# Substitutions in a nanobody against holo-[acyl-carrier-protein] synthase

The target is bacterial holo-[acyl-carrier-protein] synthase.

Target sequence: MSNRVGIDFVHTGRIRDLVSASSSAELRRIWTDRELEECDGRLDSLAGRWAAKEAVLKCLRSGIVEHPLTNIEVLKSPLDGSPHLRLHRSTLYFSLLQELSRWTISISHDIGIAIAISVVEESTHTNPHRPKSQDALRRR

Starting nanobody, numbered sequentially along the chain: QVQLVETGGGLVQPGGSLRLSCTASGFTVSEYSMTWYRQAPGKQRELVAVIEEPDDDKNYTDSVRGRFTISRDNTKNMVYLQMNSLKPEDTAVYYCNVYQSDSWGQGTQVTVSS

In silico complex, binder last:
């Protein structure tokens, strides 16, 4: 059992510039409708979500496989306000095949910068030359 | 507590059909991505199908695409796998699961044999 860790920074000034220069359709290539609604135009919140998406991308280690940023959705838990990761479409499928399903995300921001960390448990039980699923004859 | 109960398996001839059901308790299936996996004797457990929230987007492993359909009934808190044009290679124990959980049911045996 090992963990993958990703970390990323996003300057809120770059988000301000992007939002002011972009159409609604262009913004929706980065943030989902649910993310835009939750962030309610706050630049630090938008920056935090983008930093989290980038941190997740680093954990995926997908090489040449592209993951649209809207496939990596970061929403707040209604229970405690913590960020919850939701993966979609081809990115979800990729994560399931890689057995990357136990994610932890943390986001912090202060004046001018948002930072996010992503941690995912990586299964190491399979033989390196086999699919990443568990051996059919062995139990964990 | 999360519980998953798979039913609907059985013995069928090649080309036949079965519909598997997964009854979920302890969580609401419409709020999560739901999956089917299968495990054949001597093989590793493999992903078969996934259905996403909220849009019910679906994906399948290549070997079942066009033959199997995942669906869910949110009023019954259930997930289904419709399996058509079954082949001997589909013989396995089938399990449903919820994304980001390590809770597994007992599974349901599907045997495709002439």
């Amino acid at each position: 059992m090992s963990n993958r860790v990703g970390i990323d920074f996003v300057h809120t000034g770059r988000i301000r510039d992007l939002v002011s220069a972009s159409s609604s359709a262009e913004l929706r290539r980065i943030w989902t409708d649910r993310e835009l609604e939750e962030c309610d135009g706050r630049l630090d919140s938008l920056a935090g979500r983008w930093a989290a998406k980038e941190a997740v991308l680093k954990c995926l280690r997908s090489g040449i496989v592209e993951h649209p940023l809207t496939n990596i959705e970061v929403l707040k838990s209604p229970l405690d306000g913590s960020p919850h990761l939701r993966l979609h479409r081809s990115t979800l499928y990729f994560s399931l095949l890689q057995e990357l399903s136990r994610w932890t995300i943390s986001i912090s921001h202060d004046i001018g910068i948002a930072i996010a960390i992503s941690v995912v448990e990586e299964s190491t039980h399979t033989n390196p030359h086999r699919p990443k699923s568990q051996d059919a004859l062995r139990r964990r | 507590q999360v519980q998953l109960v798979e039913t609907g398996g059985g013995l069928v001839q090649p080309g036949g059909s079965l519909r598997l059901s997964c009854t979920a308790s302890g969580f609401t299936v419409s709020e999560y991505s739901m999956t089917w996996y299968r495990q054949a004797p001597g093989k590793q457990r493999e992903l078969v199908a996934v259905i996403e929230e909220p849009d019910d987007d679906k994906n399948y492993t290549d070997s079942v695409r066009g033959r199997f359909t995942i669906s869910r009934d949110n009023t019954k808190n259930m997930v289904y796998l419709q399996m058509n044009s079954l082949k001997p290679e589909d013989t396995a124990v089938y399990y449903c699961n919820v994304y980001q959980s390590d809770s597994w049911g007992q599974g349901t045996q599907v045997t495709v044999s002439s």

All structures and effects on binding described here are computational predictions, not measurements.

## 1. D57S

The D57S mutant is predicted to bind the target about as well as its parent, the starting nanobody. In CDR2, D57 only grazes target R89, and serine finds no steady partner. The binder shifts and its P54 leaves target R34, apparently at little cost. The parent is kept.

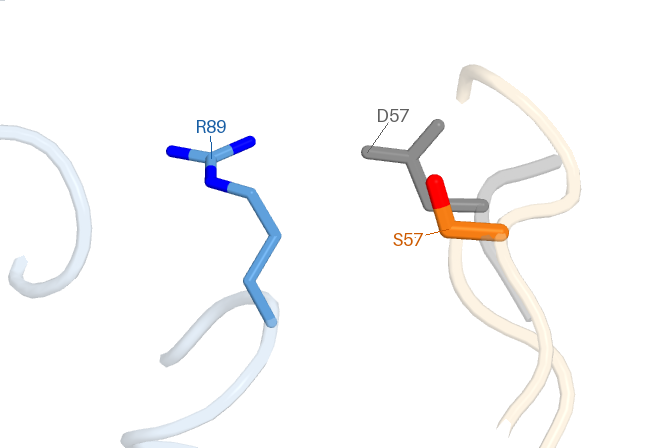
D57S beside target R89, with the old side chain in gray, the new one in orange and the target in blue. Dashes in these pictures mark polar contacts in a single prediction; the text goes by what most predictions agree on, which may be fewer bonds.

## 2. Y99L

With Y99L in place, the binder is expected to underperform the parent. Y99, in CDR3, packs against target L92, L96 and S101 and hydrogen-bonds to target S95, W103 and the backbone of L100. Leucine, in a shifted pose, keeps only the L92 and L96 contacts, which suggests that hydrophobicity alone is not enough here. Tyrosine stays.

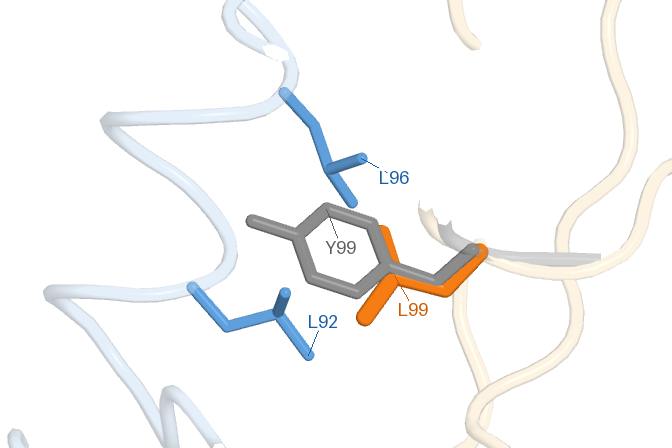
Y99L with target L92 and L96, the old binder overlaid on the new pose.

## 3. Q100M

The Q100M variant shows essentially unchanged predicted binding. Q100, in CDR3, hydrogen-bonds to the backbone of target L85 and rests against target S101. Methionine loses the bond but, as the binder moves, lies against both S101 and target W103. The added nonpolar contact may offset the lost polar one. The substitution is not adopted.

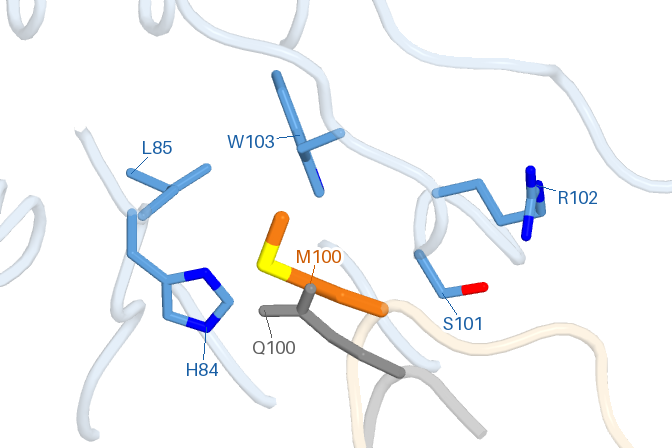
Q100M among target H84, L85, S101, R102 and W103.

## 4. Q100R

Once Q100R is made, the modelled interaction with the target is undermined. Arginine trades the contacts with target L85 and S101 for a hydrogen bond to the backbone of target W103. The pose changes, and binder Y99 loses its bond to the backbone of target L100. Since methionine gives up the L85 bond harmlessly, the likelier causes are the disturbed neighbour or a positive charge near target R102. Glutamine stays.

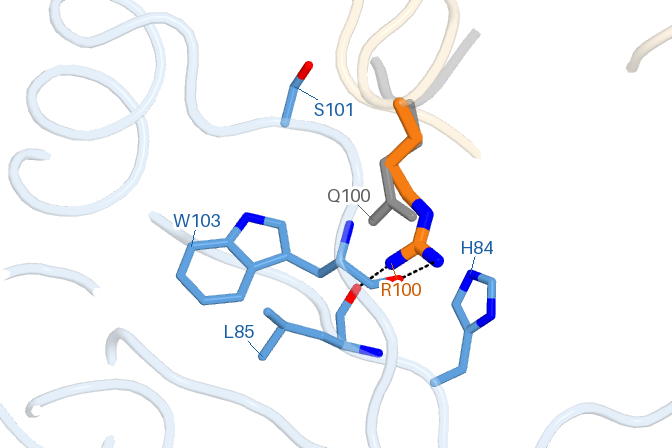
Q100R with target H84, L85, S101 and W103.

## 5. S33A

The S33A mutant is expected to bind much as the parent does. Serine and alanine at this CDR1 position both just brush target L92, so the hydroxyl seems dispensable. The binder shifts, and its P54 again parts from target R34 without evident penalty. The parent is unchanged.

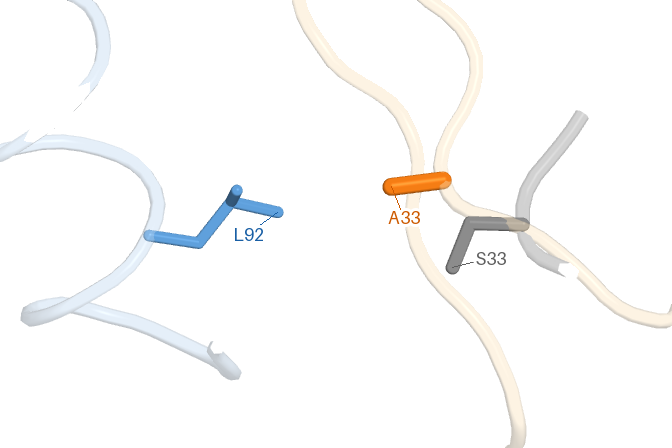
S33A next to target L92.

## 6. V50M

With V50M in place, the binder is predicted to fall far short of the parent. V50, in CDR2, sits against L92 and L96 on one face of a target helix. The mutant cannot be placed reliably on the target, so its contacts are unknown. A plausible inference is that a space suited to compact valine cannot take the longer methionine. Valine is retained.

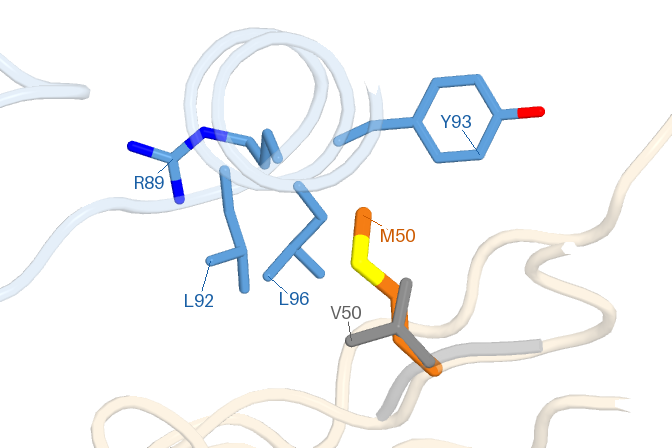
V50M with target R89, L92, Y93 and L96.

## 7. T35W

The T35W variant shows much poorer predicted binding. T35, in CDR1, touches target L96 on the same helix. No trustworthy arrangement of the complex emerges with tryptophan, possibly because its bulky ring keeps the helix from lying against the nanobody. Threonine stays.

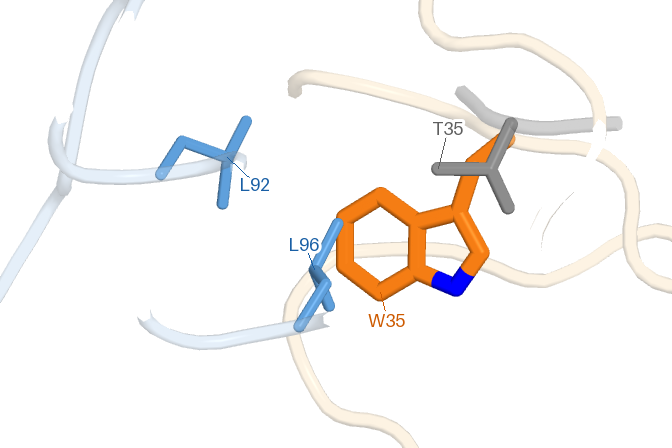
T35W with target L92 and L96.

## 8. Y99E

Once Y99E is made, the computed interaction is weakened. The binder moves, and of tyrosine's packing contacts and hydrogen bonds, glutamate preserves only the contact with target L92. Like leucine, it probably covers too little of this largely nonpolar patch, and its charge would also be costly to bury. The substitution is dropped.

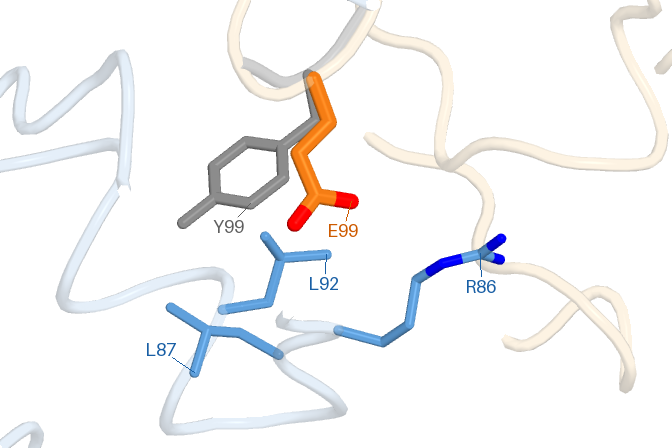
Y99E with target R86, L87 and L92, the old binder overlaid on the new pose.

## 9. P54L

The P54L mutant is predicted to bind the target more avidly than the parent. Proline at this CDR2 position packs against target R34, whereas leucine only skims R34 and target H88 in a shifted pose. These contacts do not explain the gain, although removing proline's backbone constraint may let the loop settle differently. This design becomes the parent.

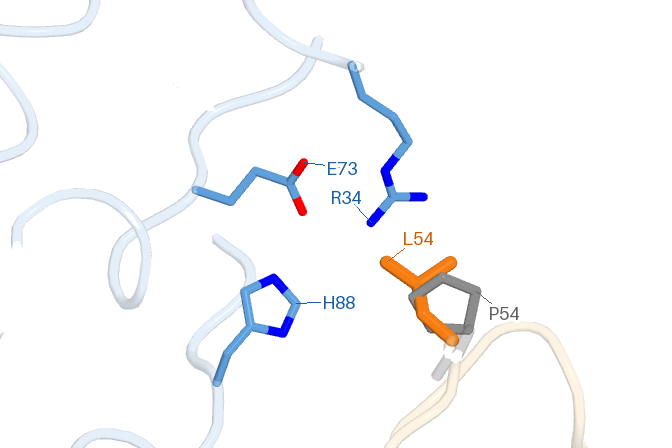
P54L near target R34, E73 and H88.

## 10. N59I

With N59I in place, the binder is expected to bind less well than its P54L parent. N59, in CDR2, lies against target Y93. Isoleucine keeps that contact and adds target R89, but the backbone of binder Y60 loses its hydrogen bond to Y93. The branched side chain may gain packing at a neighbour's expense. Asparagine is kept.

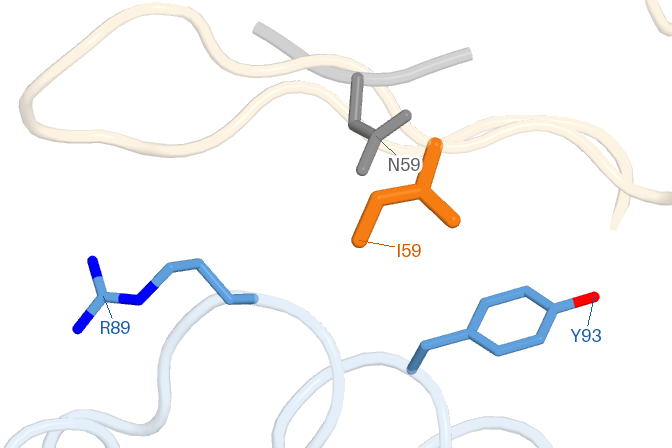
N59I with target R89 and Y93.

## 11. Y32T

The Y32T variant shows about the same computed binding as the parent. Y32, in CDR1, makes only glancing contact with target R86, and threonine has no lasting contact. Elsewhere, binder E53 moves clear of the like-charged target E73, while binder Q100 loses its bond to the backbone of target L85. These effects may cancel, and the parent stands.

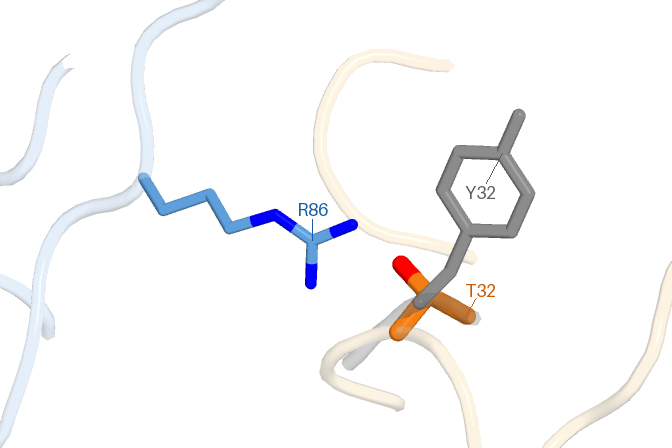
Y32T beside target R86.

## 12. E52D

Once E52D is made, the predicted interaction with the target is strengthened. Both acids at this CDR2 position hydrogen-bond to target H88 and the backbone of R89, and both pack against target H88 and L92.

The differences lie elsewhere. Binder E53 now packs against H88, binder D55 forms a salt bridge with R89, and binder D57 leans on R89, although binder Y99 loses touch with target S101. Being one methylene shorter, aspartate probably draws the acidic loop closer while holding the same partners. E52D joins P54L in the parent.

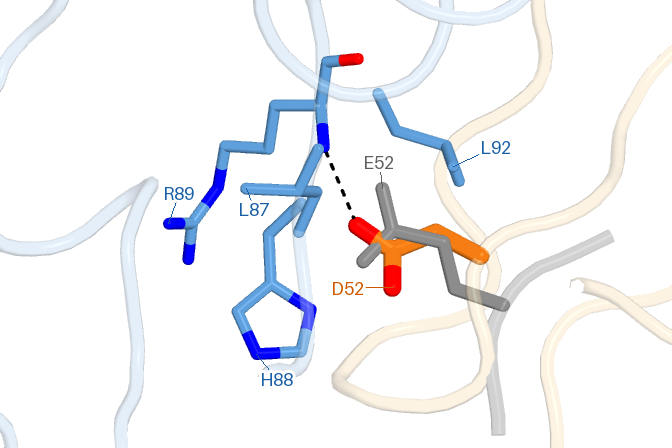
E52D with target L87, H88, R89 and L92.

## 13. N59I alongside E52D

The N59I mutant of this new parent is predicted to bind the target less avidly than the parent does. Isoleucine again adds target R89 to the contact with target Y93. This time binder T35, D52 and D57 lose their packing against target L92's helix and the adjoining loop, at L96, L92 and R89 respectively, as the pose changes. In both backgrounds, the local gain seems outweighed by disruption elsewhere. Asparagine stays.

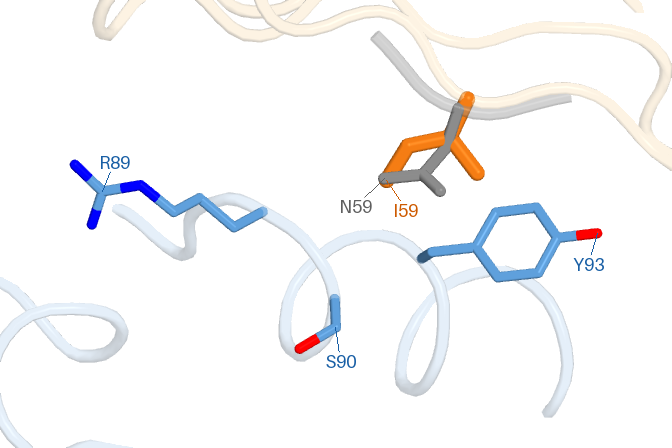
N59I with target R89, S90 and Y93.

## 14. L54Y

With L54Y in place, the binder is expected to match the parent. In the current parent, L54 rests against target H88, and tyrosine reaches target R89 as well. The extra contact brings no clear benefit, consistent with the idea that leaving proline behind matters more here than added packing. Leucine is kept.

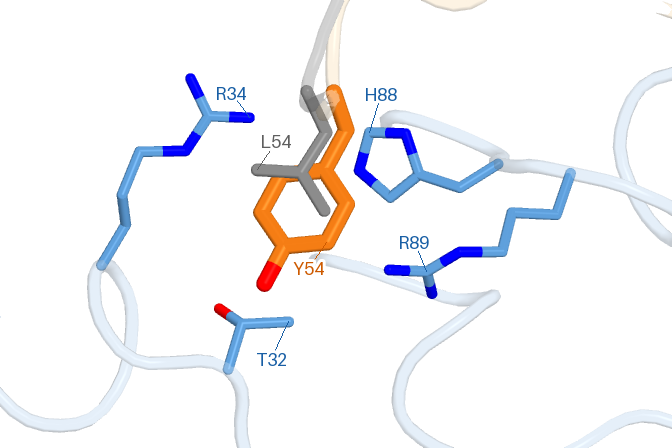
L54Y among target T32, R34, H88 and R89.

## 15. D102M

The D102M variant shows little change in predicted binding. Binder D102, in CDR3, both packs against target R102 and forms a salt bridge with it. Methionine retains only the packing, in a shifted pose. The charge pair may therefore contribute little, as is common where water competes for the charges. The parent is retained.

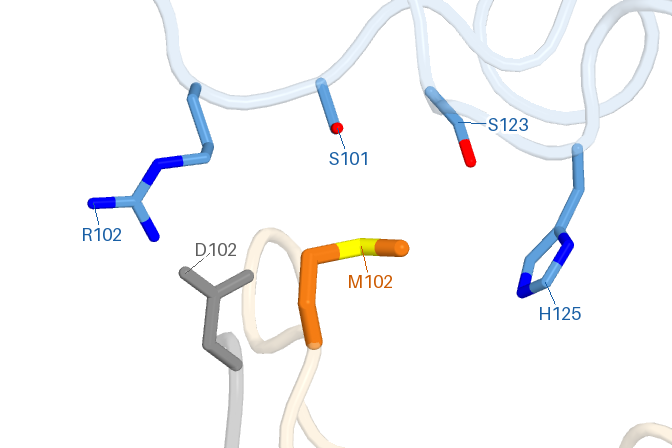
D102M with target S101, R102, S123 and H125.

## 16. Y99W

Once Y99W is made, the modelled interaction is strengthened. In this parent, Y99 packs against target L92 and L96 and hydrogen-bonds to target W103. As the binder resettles, tryptophan spreads across target L85, R86, L87, L92 and W103. It gives up L96 and the hydrogen bond, and binder L47 loses target L97.

Taken with the leucine and glutamate designs, this suggests that position 99 depends more on a broad aromatic surface than on tyrosine's hydrogen bonds. Y99W is carried forward.

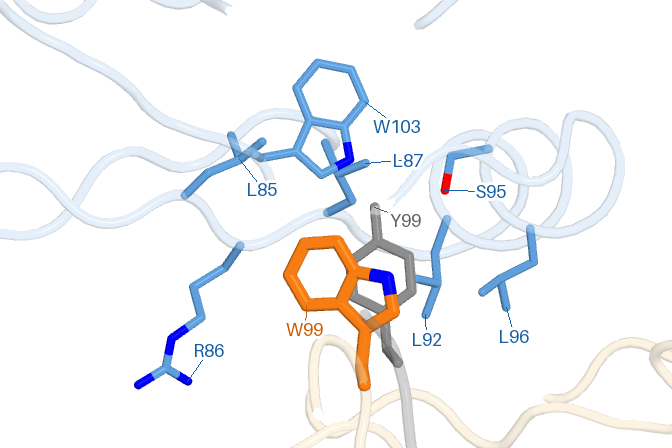
Y99W among target L85, R86, L87, L92, S95, L96 and W103.

## The resulting design

The best design combines E52D, P54L and Y99W, and its predicted binding is far better than that of the starting nanobody.

Final sequence: QVQLVETGGGLVQPGGSLRLSCTASGFTVSEYSMTWYRQAPGKQRELVAVIDELDDDKNYTDSVRGRFTISRDNTKNMVYLQMNSLKPEDTAVYYCNVWQSDSWGQGTQVTVSS

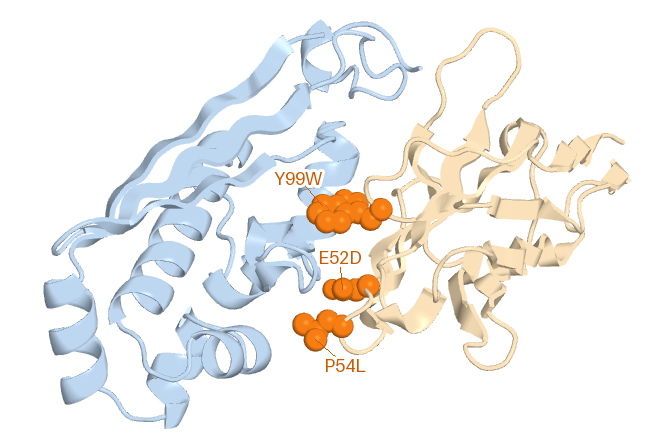
The whole final complex, with the target in pale blue, the binder in pale orange and the side chains changed by E52D, P54L and Y99W as orange spheres.

## What this target wants from a binder

The predictions favor a large aromatic residue at binder position 99, where tryptophan covers the target's L85–L87 strand, L92 and W103. Leucine and glutamate both do worse than tyrosine there.

In CDR2, they favor an acidic loop fitted closely to the target's basic residues. A short acid at binder position 52 holds target H88 and the R89 backbone, binder E53 pairs with target R34 and R86, and binder D55 pairs with target R89. Position 54 prefers leucine to proline and accepts tyrosine about equally well.

The target helix bearing L92, Y93 and L96 meets binder L47, V50, N59 and the backbone of Y60. Here the predictions favor keeping valine at 50, asparagine at 59 and threonine at nearby 35. The bulkier V50M and T35W carry the largest predicted penalties, and N59I is unfavorable in both backgrounds.

Binder positions 32, 33, 57 and 102 each tolerate the one substitution tried, while position 100 accepts methionine but disfavors arginine. Throughout, the predictions favor side chains that suit the fit of the whole interface, and an added local contact is not enough by itself.